# Side-chain changes in a nanobody against a Chryseobacterium protein

The target is a T9SS type A sorting domain-containing protein from an unclassified Chryseobacterium.

Target sequence: MQLNAVNSLEVKSVEIDGGFSVYPNPVKELLYVKASGDISEFHIYNFVGQKIHSEKNTSKTPQLNVAHLPSGNYMLQLIYKNGNSSSVRFIKE

Starting nanobody, numbered sequentially rather than by an antibody scheme: QVQLVESGGGLVQAEGSLRLSCLVSGDSLFFYSMGWYRQAPGKQREFVARISRDGSTKYADSVRGRFTISKDNSKKTLYLQMGSLQPEDTAVYYCRLEGWDDYWGQGTQVTVSS

Predicted structure:
Amino acid sequence: MQLNAVNSLEVKSVEIDGGFSVYPNPVKELLYVKASGDISEFHIYNFVGQKIHSEKNTSKTPQLNVAHLPSGNYMLQLIYKNGNSSSVRFIKE
Amino acid sequence: QVQLVESGGGLVQAEGSLRLSCLVSGDSLFFYSMGWYRQAPGKQREFVARISRDGSTKYADSVRGRFTISKDNSKKTLYLQMGSLQPEDTAVYYCRLEGWDDYWGQGTQVTVSS
């Protein structure tokens, strides 16, 4: 069921976060992304949920230029080539 | 405080149709996308479909043209219309809500008999 059904012991790990990170955080200009899966796309959302950036990944060592974003809190969503997705928060200085 | 409850699963014959629903309970929830995933026995959970906040959609290749994801914001419900079902679609289907936090439902079984 277990799965992680009601999310106890048998619950499957639903986390896709165990293989990716961003740095530096906080960031001024370039945000580097380390992920265990093949990334297809990046989406950035501001803290009110608006998608403010979308970019296809063309690199094996992905990085995002965020120099022109206002200071604040953001969410980076990674879309993997298999369709799965992961998200992480970051702070722009 | 946020719960996702799937319904609409069941047993259906091949080529049949089912509509899955996912009711989202809770307020002040802030999210970027909602989606459906599935897990067949002995396999890893796999992506089925996603609808973003702006209404744009994405589908796994295996279901494109047969499944349609949609949402009704007034009812706080995510739907998956599944048509032309095949035995390979047999799985537990989970809804997912992705925002500042990541939420999953408990799943609903879909069984497609030949």

All structures and outcomes here are computed predictions, not laboratory measurements.

## Trial 1: R53S

The binder's R53, in CDR2, rests against target G49 and hydrogen-bonds to its backbone. R53S is predicted to leave the binder holding the target more tightly, and it becomes the working design. Serine keeps the hydrogen bond, while the pose shifts and binder W104 leaves target V14. A short polar side chain apparently suffices here.

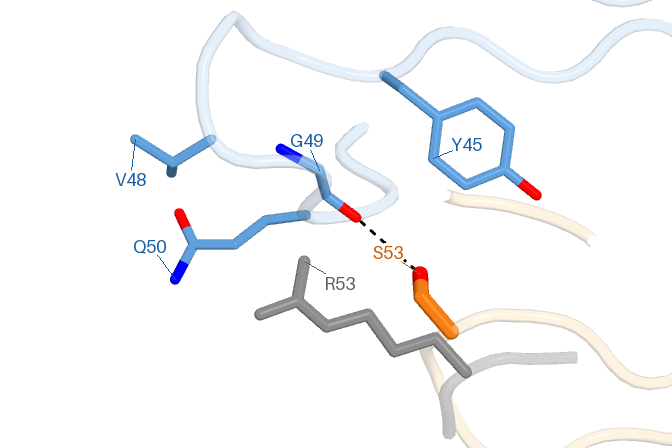
R53S near target Y45, V48, G49 and Q50, with the old side chain gray, the new one orange and target residues blue. Only one of the repeated predictions is pictured each time, with dashes for its possible hydrogen bonds; the text goes by what most predictions agree on, which may be fewer bonds.

## Trial 2: S28G/W100F

S28, in CDR1, has no steady target contact. W100, in CDR3, packs against target F47, N73, Y74, M75 and R89, and its backbone hydrogen-bonds to the last. Predicted binding under S28G/W100F is improved, and both changes are kept.

G28 makes no lasting contact either, while F100 retains the packing except with target N73 and loses the backbone bond. In the shifted pose, binder Y32 gains a hydrogen bond to the target F47 backbone, binder S52 bonds to target Y45 and K51, and binder R50 releases target S85. The smaller ring may settle more easily, but the two effects cannot be separated.

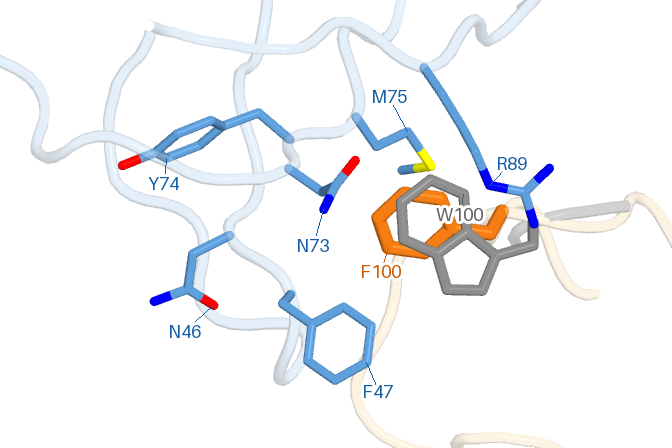
W100F among target N46, F47, N73, Y74, M75 and R89.

## Trial 3: L29P

L29, in CDR1, has no consistent contact with the target. As a variant of the working design, L29P is predicted to be about equally effective and is not kept. Proline also makes no steady contact. Binder R50 and E98 gain hydrogen bonds while S52 and S53 lose some, an exchange that may roughly balance.

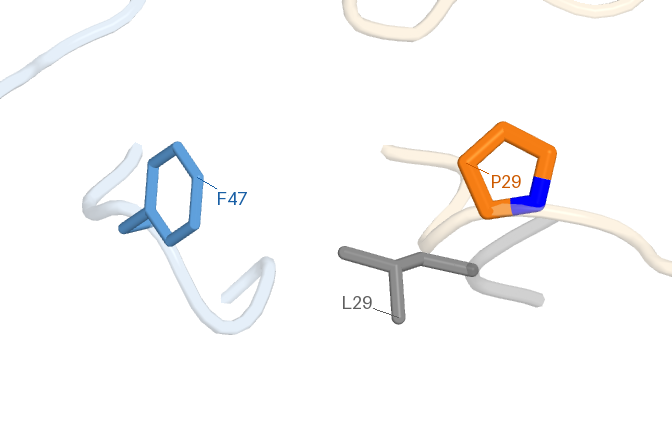
L29P with target F47.

## Trial 4: S53D/E98D

S53 hydrogen-bonds to the backbone of target G49 and K51, and E98, in CDR3, to target Q77 and S85. The computed effect of S53D/E98D is a large reduction in target engagement, and the pair is dropped. No reliable pose emerges. The shorter acid at 98 may fall short of its partners, or the new charge at 53 may sit badly beside backbone carbonyls.

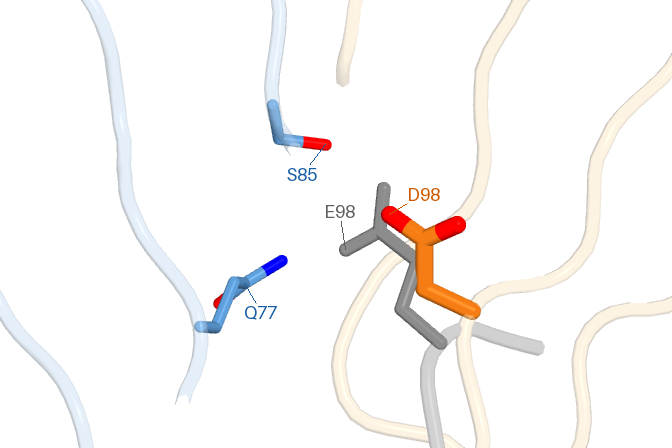
E98D with target Q77 and S85.

## Trial 5: F31I

F31, in CDR1, only grazes target V48 and G49. In the prediction, F31I leaves the binder holding on about as tightly, so phenylalanine stays. Isoleucine packs against both residues, but this added contact seems to contribute little.

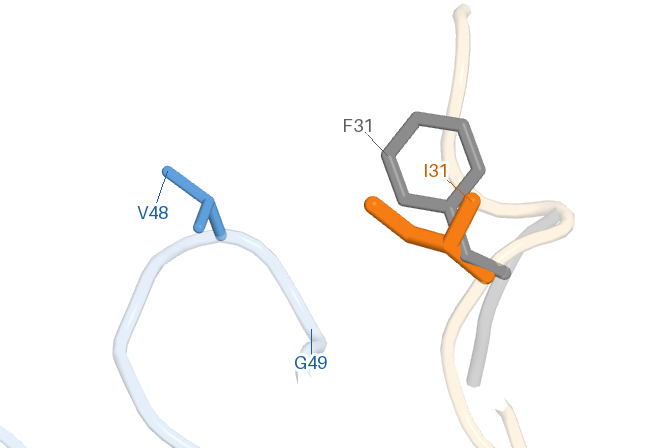
F31I beside target V48 and G49.

## Trial 6: D54S/F100E

D54, in CDR2, lies against target K51 and forms a salt bridge with it. F100 packs against target F47, Y74, M75 and R89. Modelled binding under D54S/F100E is severely impaired, and neither change is kept. The binder cannot be placed with confidence. Serine gives up the charge pair and glutamate brings charge to a largely hydrophobic patch, so either could be responsible.

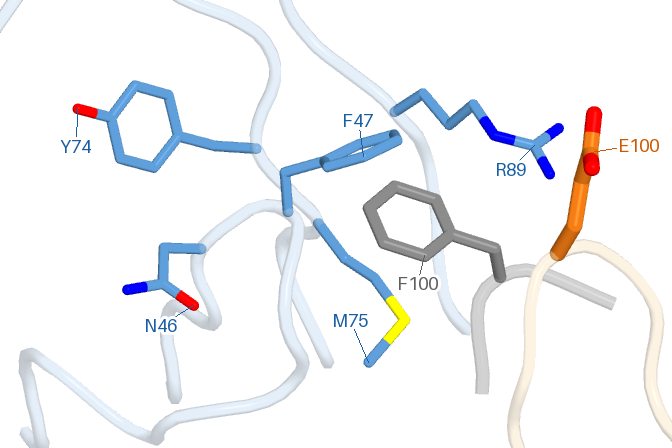
F100E laid onto the earlier pose, with target N46, F47, Y74, M75 and R89.

## Trial 7: E98I

E98 hydrogen-bonds to target Q77 and S85, both on strands. The E98I variant is predicted to be a far weaker binder and is set aside. Its position on the target is unresolved. Isoleucine cannot accept these bonds, which suggests that the site needs a polar group with glutamate's reach.

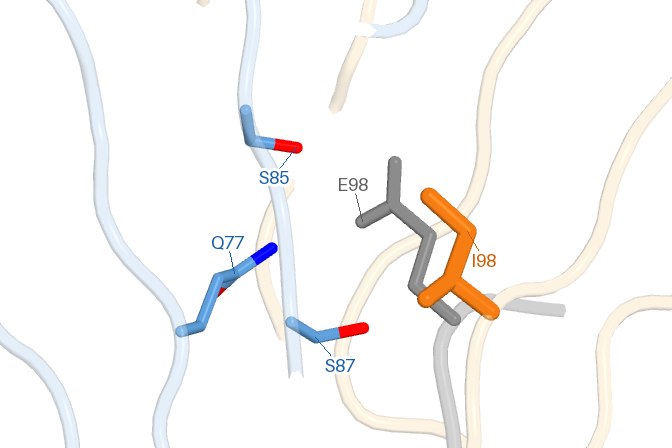
E98I with target Q77, S85 and S87.

## Trial 8: R50K/S52T

In CDR2, R50 packs against target I79 and hydrogen-bonds to the target G83 backbone, while S52 bonds to target Y45 and K51. With R50K/S52T, predicted engagement falls far below that of the working design, which stands. No convincing pose is found. Lysine lacks arginine's flat array of hydrogen-bond donors, and threonine adds a methyl group. Either difference might upset the fit.

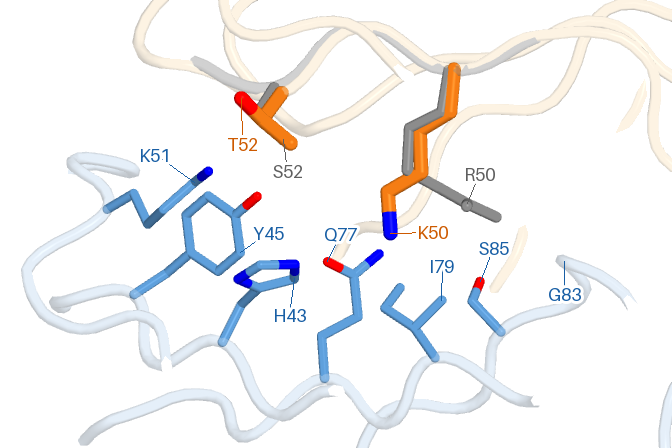
R50K/S52T laid onto the earlier pose, with target H43, Y45, K51, Q77, I79, G83 and S85.

## Trial 9: S33L

S33, in CDR1, hydrogen-bonds to target Q77. S33L is expected to leave the binder gripping the target far less tightly and is discarded. The modelled complex has no dependable arrangement. Leucine removes the hydroxyl and probably crowds a site suited to a small residue.

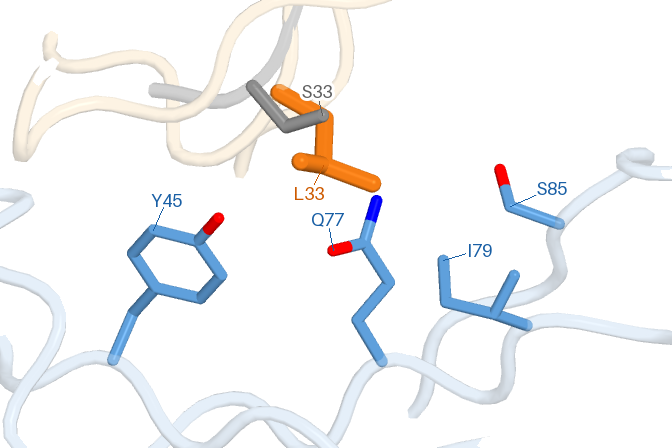
S33L laid onto the earlier pose, with target Y45, Q77, I79 and S85.

## Trial 10: F31V/R96Y

F31 brushes target V48 and G49, and R96, in CDR3, hydrogen-bonds to both the backbone and side chain of target S85. Predicted binding under F31V/R96Y is greatly impaired, and the pair is dropped. The pose is uncertain. Since position 31 tolerates the similar isoleucine, losing arginine's bonds is the likelier cause, though this is not isolated.

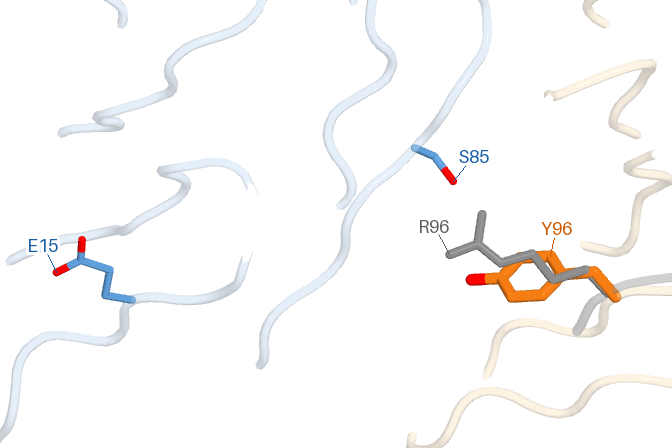
R96Y with target E15 and S85.

## Trial 11: D54N

D54 pairs with the positive charge of target K51, a loop residue. Against the working design, D54N is computed to be a much weaker binder and is not adopted. It yields no trustworthy pose. Asparagine is nearly the same size as aspartate but neutral, which points to the charge as the important feature.

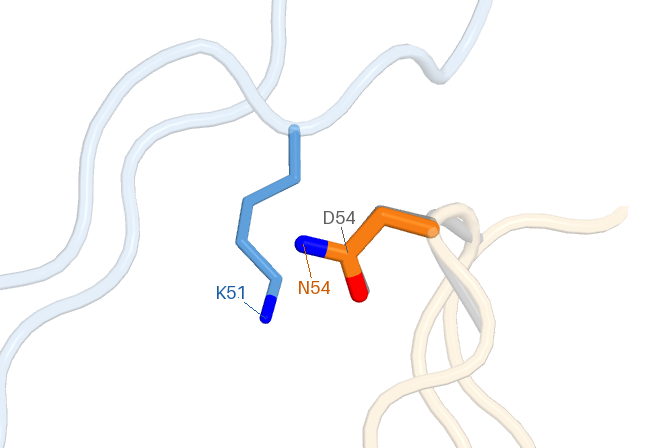
D54N laid onto the earlier pose, with target K51.

## Trial 12: D54T/R96Y

D54 supplies the salt bridge to target K51, and R96 the hydrogen bonds to target S85. The predicted effect of D54T/R96Y on engagement is a steep decline, so both original residues stay. The binder finds no well-defined placement. Losing the charge at 54 could be enough, leaving the share of R96Y unknown.

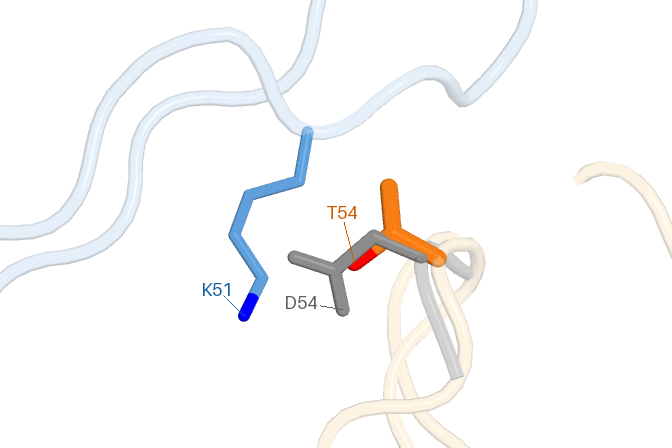
D54T laid onto the earlier pose, with target K51.

## Trial 13: Y32L

Y32, in CDR1, packs against target Y45 and G49 and hydrogen-bonds to the target F47 backbone. Y32L is predicted to make the binder hold more tightly and joins the working design.

Leucine packs against target Y45, M75 and Q77. As the pose shifts, binder F30 gains packing on target F47, G49 and M75. Binder R50 leaves target I79, and binder S52 loses both hydrogen bonds. The smaller side chain probably lets positions 30 and 32 cover the hydrophobic patch together, outweighing those losses.

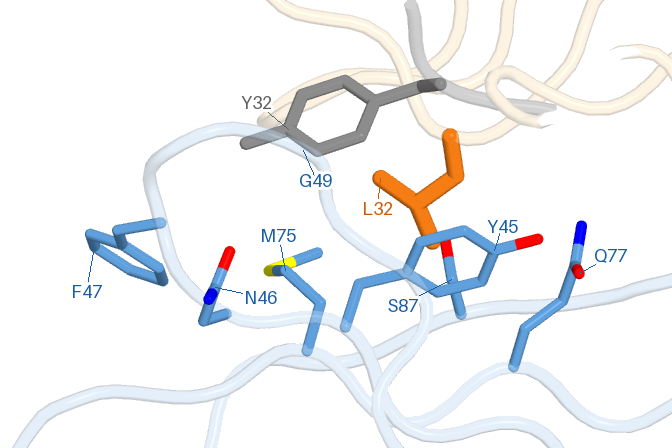
Y32L among target Y45, N46, F47, G49, M75, Q77 and S87.

## Trial 14: F30R

F30, in CDR1, now lies against target F47, V48, G49 and M75. Computed binding under F30R is impaired, and the change is dropped. Arginine loses that packing and sits near the like charge of target R89. The pose moves, breaking the bonds from binder R50 to target S85 and from binder E98 to target Q77. Lost hydrophobic contact probably matters, perhaps compounded by repulsion.

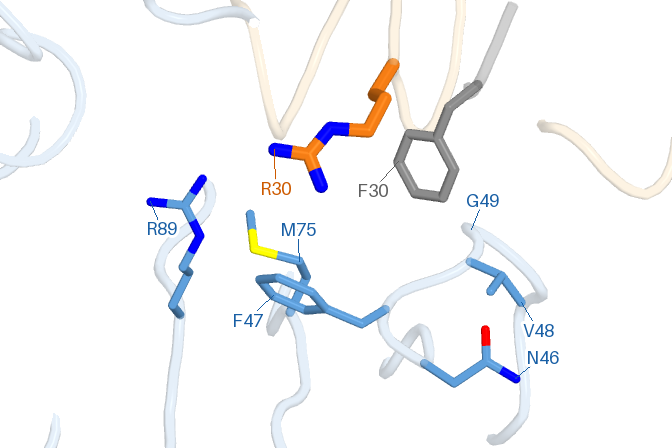
F30R among target N46, F47, V48, G49, M75 and R89.

## Trial 15: L32R

L32 packs against target Y45, M75 and Q77. The L32R variant is predicted to be a weaker binder, so leucine stays. Arginine packs against target Y45, G49 and M75, and in the shifted pose CDR2 regains some contacts. However, binder F30 loses target F47, G49 and M75. Like tyrosine, this larger residue seems to keep F30 from seating fully.

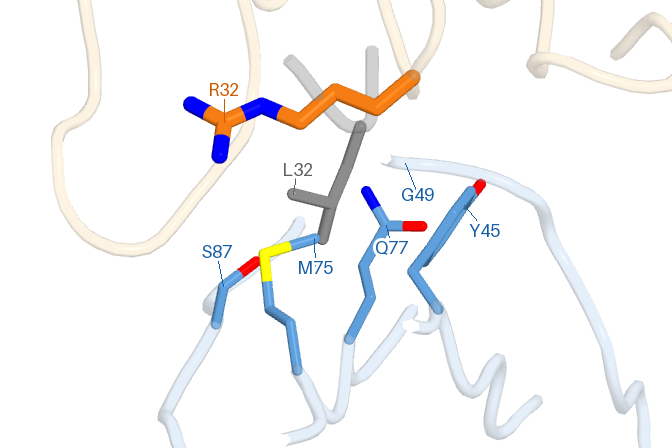
L32R with target Y45, G49, M75, Q77 and S87.

## Trial 16: F30Q

F30 spans the target loop at F47, V48 and G49 and reaches target M75. With F30Q, modelled engagement is reduced relative to the working design, which is retained. Glutamine touches only target V48. Because it is neutral, the result suggests that losing the ring's packing is costly even without repulsion.

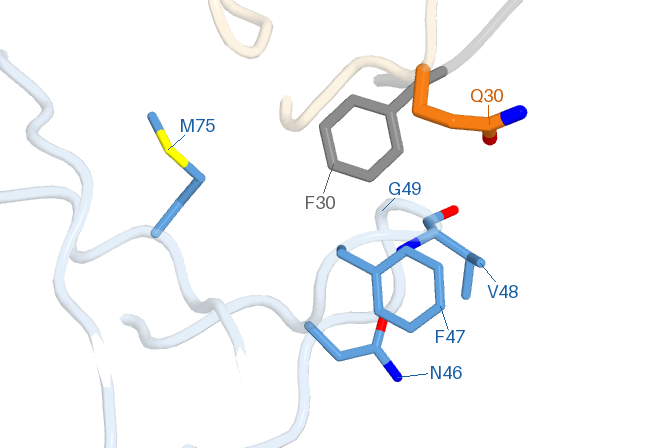
F30Q among target N46, F47, V48, G49 and M75.

## Trial 17: R50E/S53E

R50 hydrogen-bonds to target S85 and the target G83 backbone, and S53 to the target G49 backbone. R50E/S53E is predicted to leave the binder far more loosely attached and is not kept. No credible pose results. Both changes replace hydrogen-bond donors with carboxylates, which pair poorly with backbone carbonyls, but their shares cannot be separated.

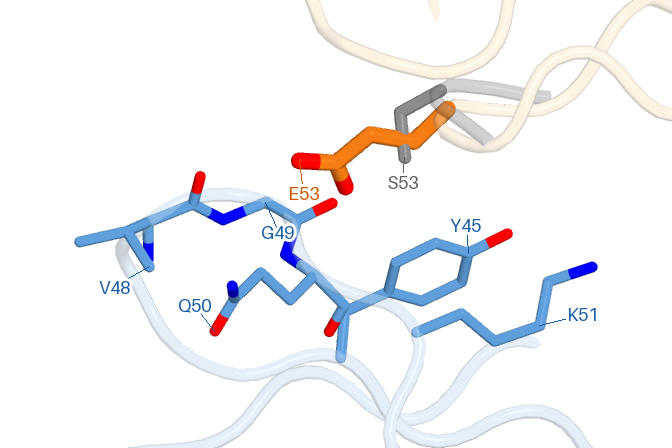
S53E laid onto the earlier pose, with target Y45, V48, G49, Q50 and K51.

## The resulting design

The best design carries S28G/Y32L/R53S/W100F. It is predicted to bind far better than the starting nanobody, with moderate confidence in the modelled interface.

Final sequence: QVQLVESGGGLVQAEGSLRLSCLVSGDGLFFLSMGWYRQAPGKQREFVARISSDGSTKYADSVRGRFTISKDNSKKTLYLQMGSLQPEDTAVYYCRLEGFDDYWGQGTQVTVSS

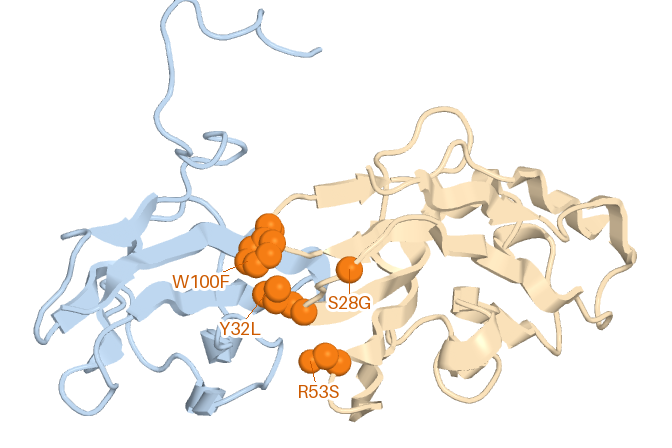
The final complex, with the target pale blue, the binder pale orange and side chains that differ from the start as orange spheres.

## What this target wants from a binder

The predictions favor hydrophobic cover over target Y45, F47, V48 and M75, shared among binder F30, L32 and F100. Position 30 does better with its aromatic ring than with arginine or glutamine. At 32, compact leucine is preferred to tyrosine or arginine.

Beside this patch, they favor well-matched polar groups on the binder: a small hydroxyl at 33 for target Q77, glutamate at 98 for target Q77 and S85, aspartate at 54 for target K51, and serine at 53 for the target G49 backbone. Binder R50 and R96, which hydrogen-bond along target G83 to S85, also appear worth keeping, although neither is changed alone.

Binder positions 29 and 31 each tolerate a substitution without predicted gain. The predictions argue against neutralizing position 54, placing hydrophobic side chains at 33 or 98, and introducing polar or charged ones at 30 or 32.